Side-chain substitutions in a minibinder against molybdopterin synthase

This site on the catalytic subunit of bacterial molybdopterin synthase poses a mixed chemical problem. Aromatic rings, a methionine and prolines lie among charged side chains and exposed backbone, spread over helices, strands and loops. A binder has to cover the nonpolar surface without leaving buried polar groups unpaired.

The target sequence is: MIRVQAEDFDVGQELEKLSDGNHGVGGVCSFVGLVRDIAGDKTIEAMTLEHYPQMTEPALAKIEAEAHDRWPLEETLIIHRYGRLEPGDRIVLVAAASAHREAAFEACHFLIDWLKTQAPFWKLEETPDGGQWVDARSSDGRAAERWLTDKPQDKPQDKPKGKPNAAE

The starting binder, 70 residues with three helices, is: SREELKRKFRAALIEALGMNDLTEEEIEELFDGLVAIVKRLEKMGNGNMTFEDLFNGRIFKVMFKAKLAQ

Predicted structure:
Amino acid sequence: MIRVQAEDFDVGQELEKLSDGNHGVGGVCSFVGLVRDIAGDKTIEAMTLEHYPQMTEPALAKIEAEAHDRWPLEETLIIHRYGRLEPGDRIVLVAAASAHREAAFEACHFLIDWLKTQAPFWKLEETPDGGQWVDARSSDGRAAERWLTDKPQDKPQDKPKGKPNAAE
Amino acid sequence: SREELKRKFRAALIEALGMNDLTEEEIEELFDGLVAIVKRLEKMGNGNMTFEDLFNGRIFKVMFKAKLAQ
């Protein structure tokens, strides 16, 4: 499930919904992104996130679909805010629910790394010296590359059902 | 140029986002919408990034398909 919104969200309520009515969920992993008061060497007063909804929503849907392709997931959640945010404000909630702890951890990590590199948000940082746009081609791309290097080796293709994967 | 930027934008819609069923007219409307937003964003900053920087940065984020691992 994907929501792009200006308003804040309740983390506890959102996480409860991921397993509500589904006793097949064995674990939920989540990450909450917060606005920091430091960007590199500068103190920031606020961060403004801008987006083009007609590109944002398909991009987030594609990232979510890729997570479901790679791992056996019961549900995923991406809530991403836009507009002016201040230090300490929640930016994003990412969650992955699975029968398996390992899938929940890895999918959550994947979603965050890809969101930082592929989510099409412009970020304006307000400092005492004025507002500055953050270059989208930053080092976040190296984090996403981690998941590309694992793809061919992981053989995310279907494994035959009926035998435990332990002991290999 | 406008045509070069539109070509990059069309590639982002089709290849990265899988939006394959748009008419040329719909692509043009979406492109003009993006251009209008980027022009507004350029004015919001203090000049550290140009229109092309903001536009290409958006395309980069959407088109980012880091090389398949060796």

All structures and outcomes here are computed rather than measured, with each substitution's effect inferred from a predicted interface.

At the start, binder helix 1 lies against target M55, P58 and A59, while helix 2 runs across target Y52, W122 and W133. The following loop meets the target strand at G131 to W133, and helix 3 passes over target Q118 to W122. Each variant is made from the best design so far and compared with it, and substitutions carry forward only where stated.

1. F64A+A66L, both in helix 3, leaves predicted affinity about the same. Removing the ring at 64 gives up contact with target Q118, G141 and A144, and the new leucine only grazes target K62 and I63. Binder K65 and A69 settle against target Q118 and W114, respectively, which may offset the loss.

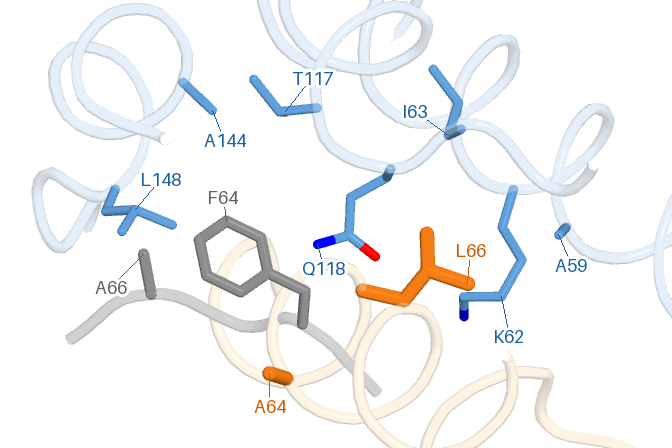
F64A+A66L near target K62, I63, Q118 and A144, with old side chains gray, new ones orange and target residues blue. These views use one predicted model apiece and draw its polar contacts as dashes; a bond that most other predictions lack is treated as absent in the text.

2. With A16G+G57Q, computed binding goes up, and this becomes the best design so far. Position 16 in helix 1 skims target K62 either way. In helix 3, glutamine reaches lightly toward target W122 and V134 to R137, where glycine only brushed A136. Binder R58 also gains contact with target F121, and binder K65 forms a salt bridge to target E66. Neither substitution can be credited alone.

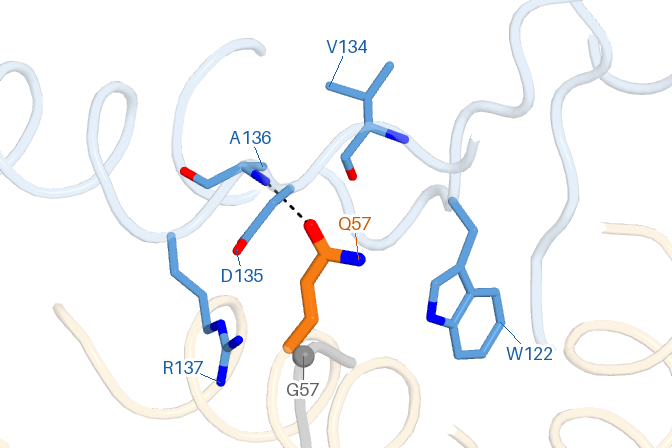
G57Q beside target W122 and V134 to R137.

3. L17I+L34V lowers predicted affinity. Isoleucine in helix 1 still meets target M55, P58 and A59, but the shorter valine in helix 2 keeps target Y52 and loses W122. The binder also shifts on the target. Both new side chains branch close to the backbone, which suits a helix less well than leucine and could alter the fit at either position.

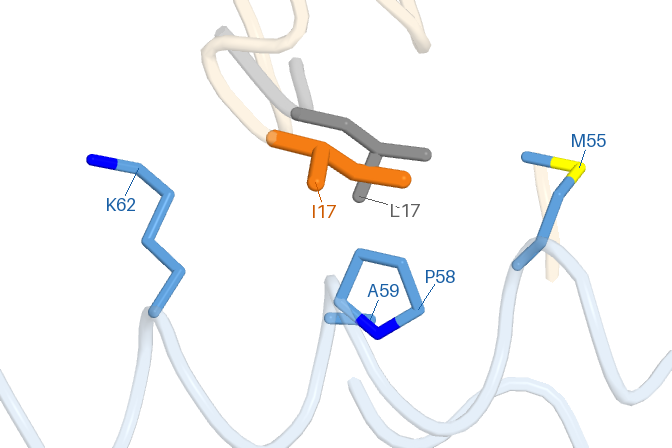
L17I against target M55, P58, A59 and K62.

4. Computed binding goes up with R58F, which is carried forward. The arginine in helix 3 lay across target M55, P120, F121 and W122, hydrogen bonding to the backbone of P120 and F121. Phenylalanine gives up those bonds and sits among target Y52, M55, P120 and W122. These surroundings are largely nonpolar, so the likely benefit is filling them without burying a charge. Binder K61 meanwhile picks up a hydrogen bond to the target F121 backbone.

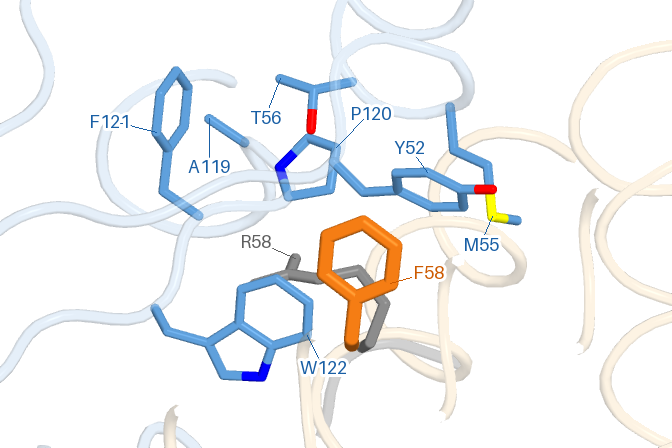
R58F among target Y52, M55, P120, F121 and W122.

5. A69S makes no appreciable difference to predicted affinity. The alanine, near the end of helix 3, only brushes target E66, and serine has no lasting partner. There seems to be little at stake this far out.

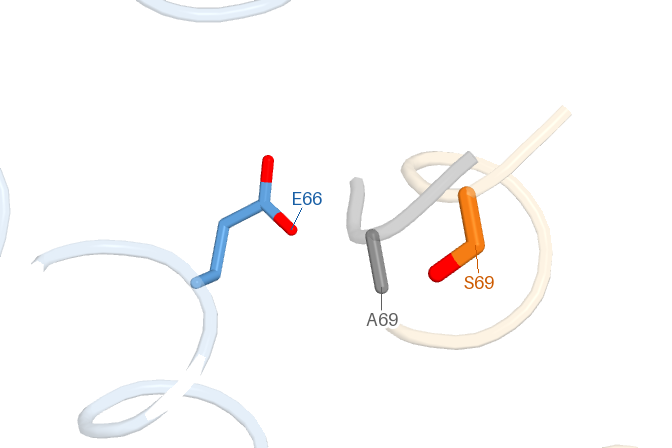
A69S near target E66.

6. For L30W+N48L, computed binding goes down. Tryptophan in helix 2 preserves the backbone hydrogen bond to target Y52 and the contact with Q54, and adds M55. In the loop, leucine cannot replace the asparagine's hydrogen bond to the target W133 backbone and scarcely reaches Q132. That lost polar contact is a plausible cause, although the bulky tryptophan may contribute.

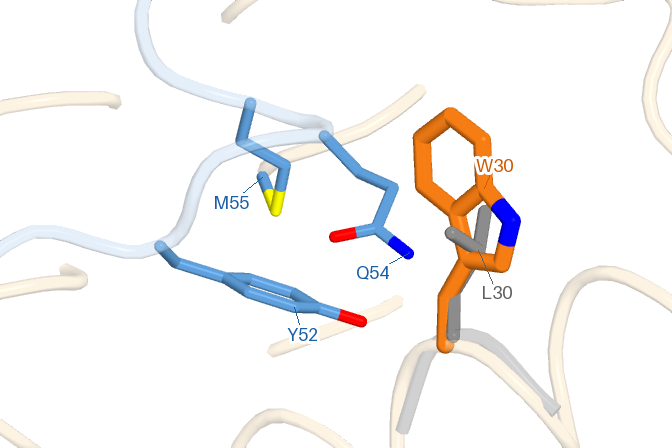
L30W beside target Y52, Q54 and M55.

7. Predicted affinity holds steady with L68Q. Leucine, late in helix 3, touches target I63, F110, W114, W147 and L148, of which glutamine keeps W114 and L148. A new hydrogen bond from binder Q57 to the target A136 backbone and a salt bridge from binder K65 to target E66 may compensate for the reduced packing.

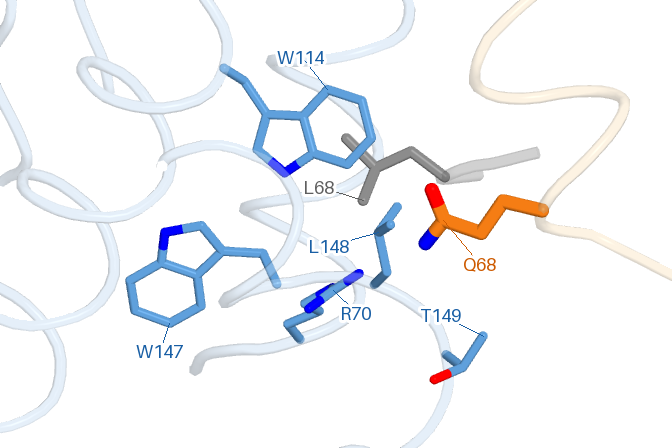
L68Q near target W114, W147 and L148, with the old binder superimposed on the new pose.

8. F60D+K65L gives higher predicted affinity, and both helix 3 substitutions are kept. Binder F60 hardly reached target Q118, and aspartate has no steady contact. Leucine at 65 occupies the lysine's place against target A59, K62, I63 and W114, and its backbone hydrogen bonds to K62. Removing a positive charge beside that target lysine while keeping the nonpolar contact is a reasonable explanation, though the pair does not isolate it.

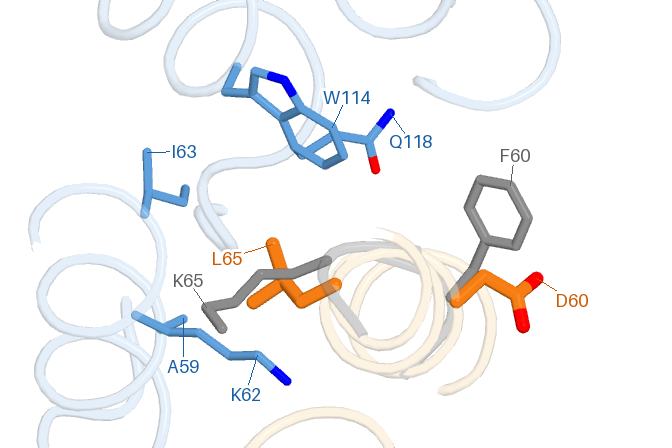
F60D+K65L with target A59, K62, I63, W114 and Q118.

9. L30M+N48D leaves computed binding essentially level. Methionine reproduces the leucine's contacts with target Y52 and Q54. Aspartate still touches target Q132 and hydrogen bonds to the W133 backbone. Set beside variant 6, this suggests that the loop's hydrogen bond, a modest size at binder position 30, or both are worth preserving.

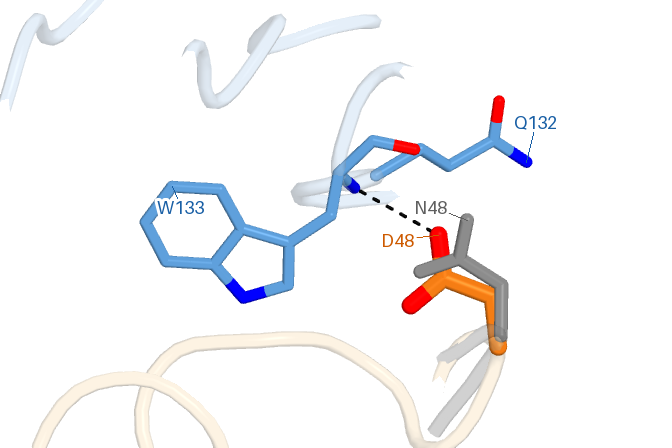
N48D beside target Q132 and W133.

10. Predicted affinity is lower with L17W. The indole meets target M55, P58 and A59, as leucine did, and extends to K62. However, binder G16 loses its backbone hydrogen bond to target K62, and binder M19 comes away from target P58. The ring is probably too large to fit without disturbing its neighbors.

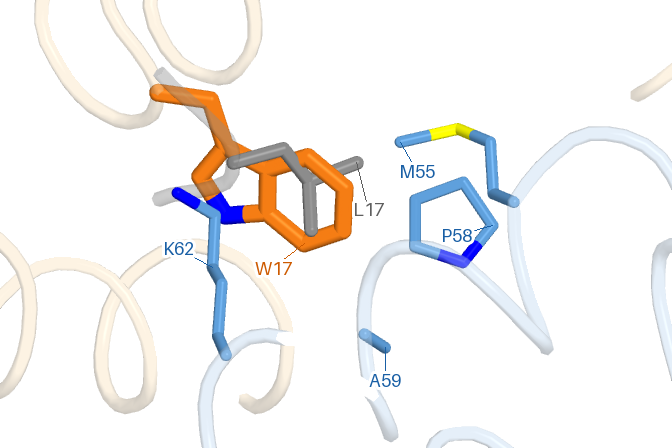
L17W against target M55, P58, A59 and K62.

11. F58I has little effect on computed binding. Isoleucine keeps target P120 and W122 and gains F121, while letting go of Y52 and M55. This pocket apparently accepts an aliphatic side chain too, so the gain in variant 4 may owe more to nonpolar character than to the ring itself.

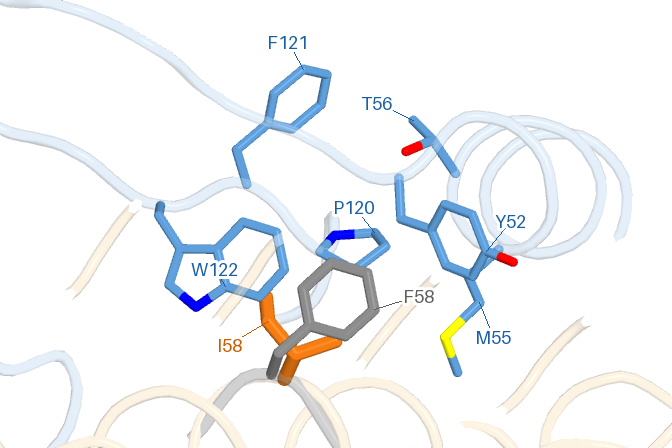
F58I among target Y52, M55, P120, F121 and W122.

12. With F9V+L65A, predicted affinity is about unchanged. Valine in helix 1 no longer reaches target M55, and alanine retains only target I63 from the leucine's patch. New contacts from binder F64 to target A144 and E145 may make up some of the difference. The tolerance of alanine fits the idea that shedding the charge at 65 matters more than having leucine's bulk.

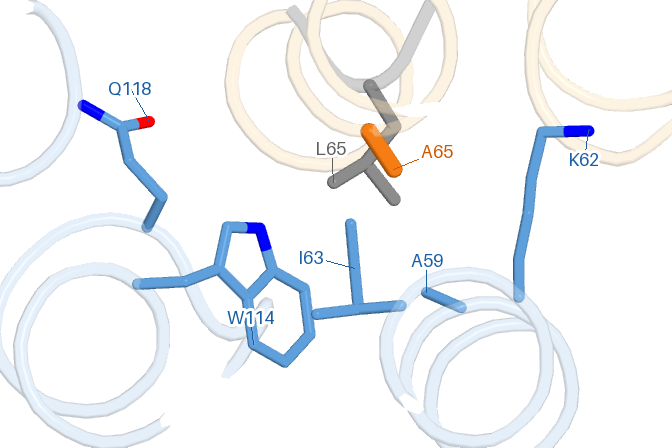
L65A near target A59, K62, I63 and W114.

13. Computed binding stays about where it was after E29Q. Either side chain at this helix 2 position makes only glancing contact with target Y52, so the charge appears to do little at the interface.

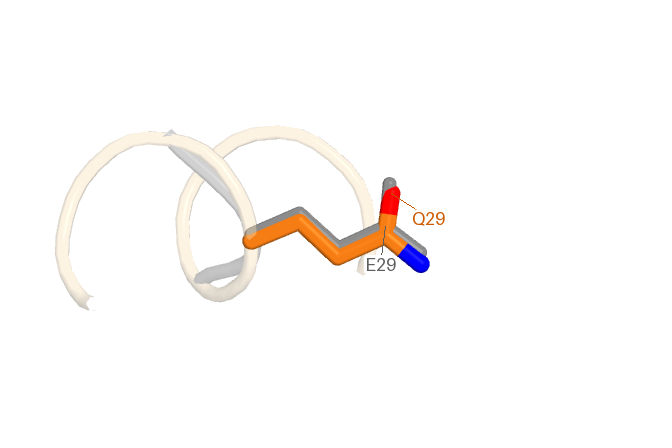
E29Q, with no target residue near enough to be drawn.

14. L41R+D53W sends computed binding down. Leucine in helix 2 lay against target E50, W122 and W133. Arginine loses W122 and forms a salt bridge with E50, while binder R40 loses its own bridge to that glutamate. In helix 3, tryptophan replaces the aspartate's salt bridge to target R137 with contact on D135. Either the charge placed beside the target's tryptophans or the broken ion pairs could be responsible.

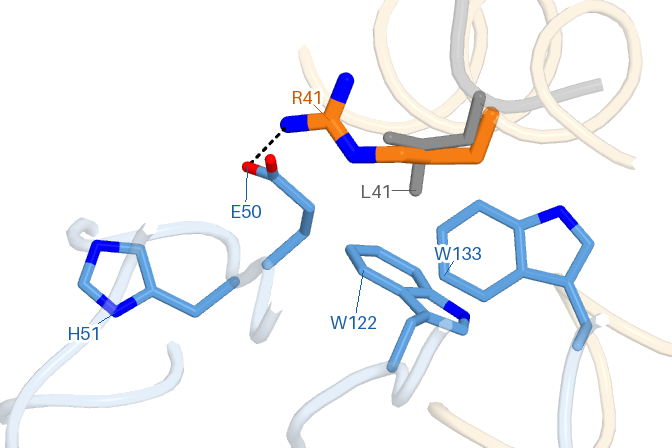
L41R among target E50, H51, W122 and W133.

15. L34E yields much the same predicted affinity. Glutamate rests on target Y52 and W122 as leucine did, presumably through its methylene groups. Unlike the valine in variant 3, it still reaches both rings. The contacts do not explain why a charge costs so little here.

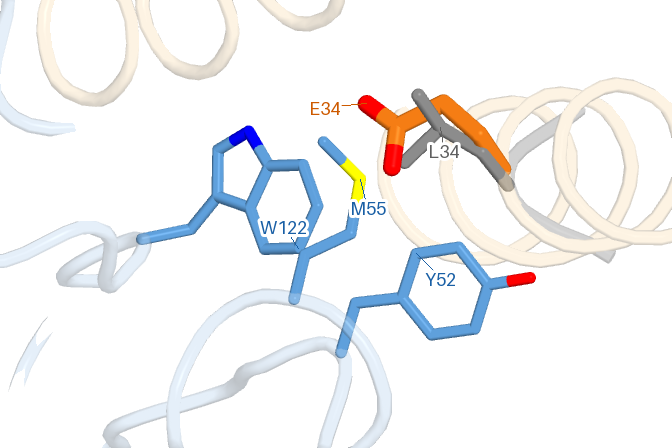
L34E beside target Y52, M55 and W122.

16. For I37K+F58M, computed binding shows no clear change. Lysine in helix 2 leaves target Y52, stays on W122 and pairs with E50. Binder R40 loses its salt bridge to that glutamate, so one ion pair replaces another. Methionine at 58 covers target M55, P120 and W122, again consistent with a pocket that accepts several nonpolar shapes.

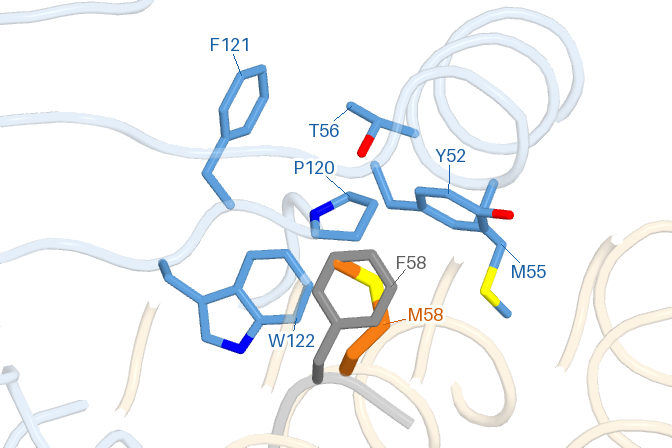
F58M among target Y52, M55, P120 and W122.

17. Predicted affinity remains similar with F9V+I37R. Binder position 9 again loses target M55. Arginine at 37 exchanges contact with target Y52 for a hydrogen bond to the H51 backbone and still lies on W122. Like lysine, it probably has enough hydrocarbon in its stem to stand in for isoleucine.

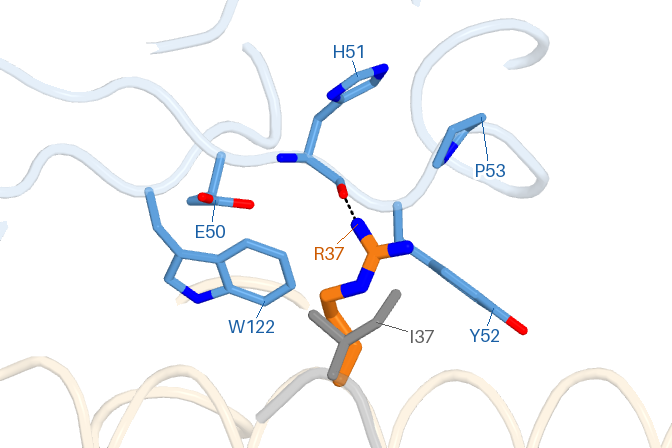
I37R near target E50, H51, Y52 and W122.

18. N46T is roughly neutral for computed binding. Threonine preserves the binder loop's hydrogen bonding to target G131, including the main-chain pairing, touches G130 and hydrogen bonds to Q132. Either small polar residue seems able to hold the loop against this strand.

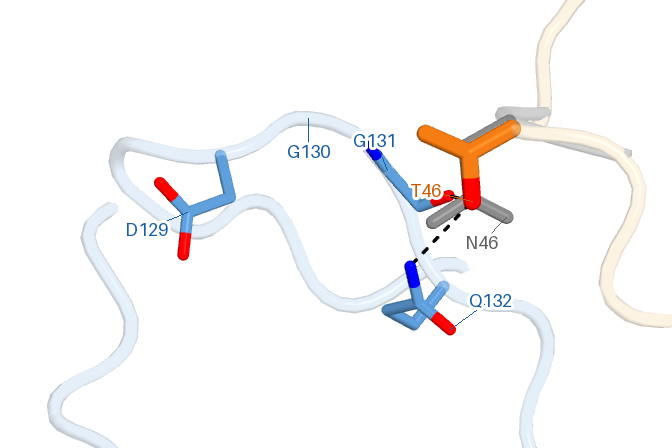
N46T alongside target D129 to Q132.

19. L17A results in lower predicted affinity. Alanine gives up the leucine's packing against target M55, P58 and A59, leaving only faint contact with P58 and K62. Nearby, binder L68 loses target K62 and I63. With both alanine and tryptophan faring worse as single substitutions, this patch appears to select for a side chain of about leucine's size.

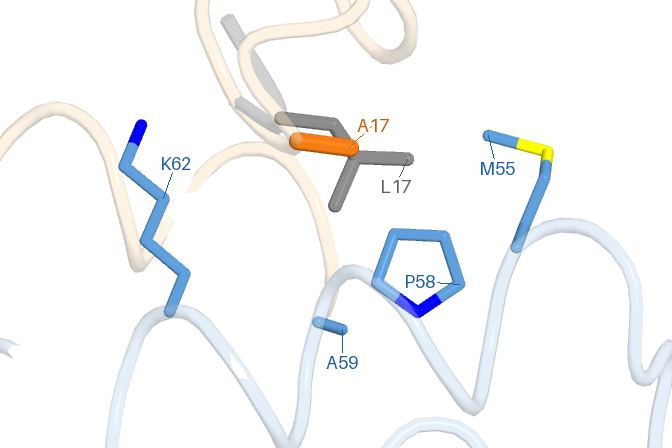
L17A near target M55, P58, A59 and K62.

The best design overall is variant 8, which carries A16G+G57Q+R58F+F60D+K65L and has far higher predicted affinity than the start.

Its sequence is: SREELKRKFRAALIEGLGMNDLTEEEIEELFDGLVAIVKRLEKMGNGNMTFEDLFNQFIDKVMFLAKLAQ

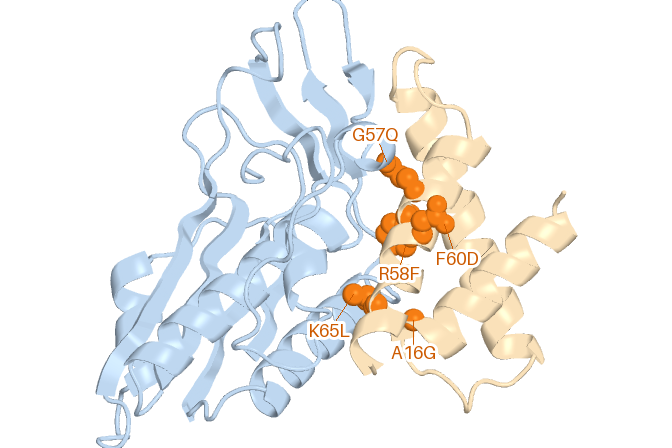
The whole final complex, with the target pale blue, the binder pale orange and side chains that differ from the start as orange spheres.

For this target, the predictions favor a nonpolar center with polar contacts around it. Binder position 17 does best with leucine against target M55, P58 and A59. Position 58 prefers a hydrophobic side chain against target P120 and W122, with isoleucine and methionine apparently serving about as well as phenylalanine. Binder L34, I37, V38, L41 and L54 cover the target's aromatic surface at Y52, W122 and W133, although 34 and 37 tolerate long charged side chains, and 38 and 54 are untested. Beside target K62, an uncharged residue seems preferable at binder position 65.

Around that center, the favored design has small polar residues at 46 and 48 bonding to the target strand, Q57 reaching the backbone of target V134 and A136, and salt bridges from binder R40 and D53 to target E50 and R137. Binder positions 9, 29, 68 and 69 are forgiving of the substitutions tried. The predictions argue most directly against a much larger or smaller residue at 17 and against arginine at 58. On the weaker evidence of paired substitutions, they also discourage beta-branching at 17 and 34, tryptophan at 30 or 53, leucine at 48 and arginine at 41.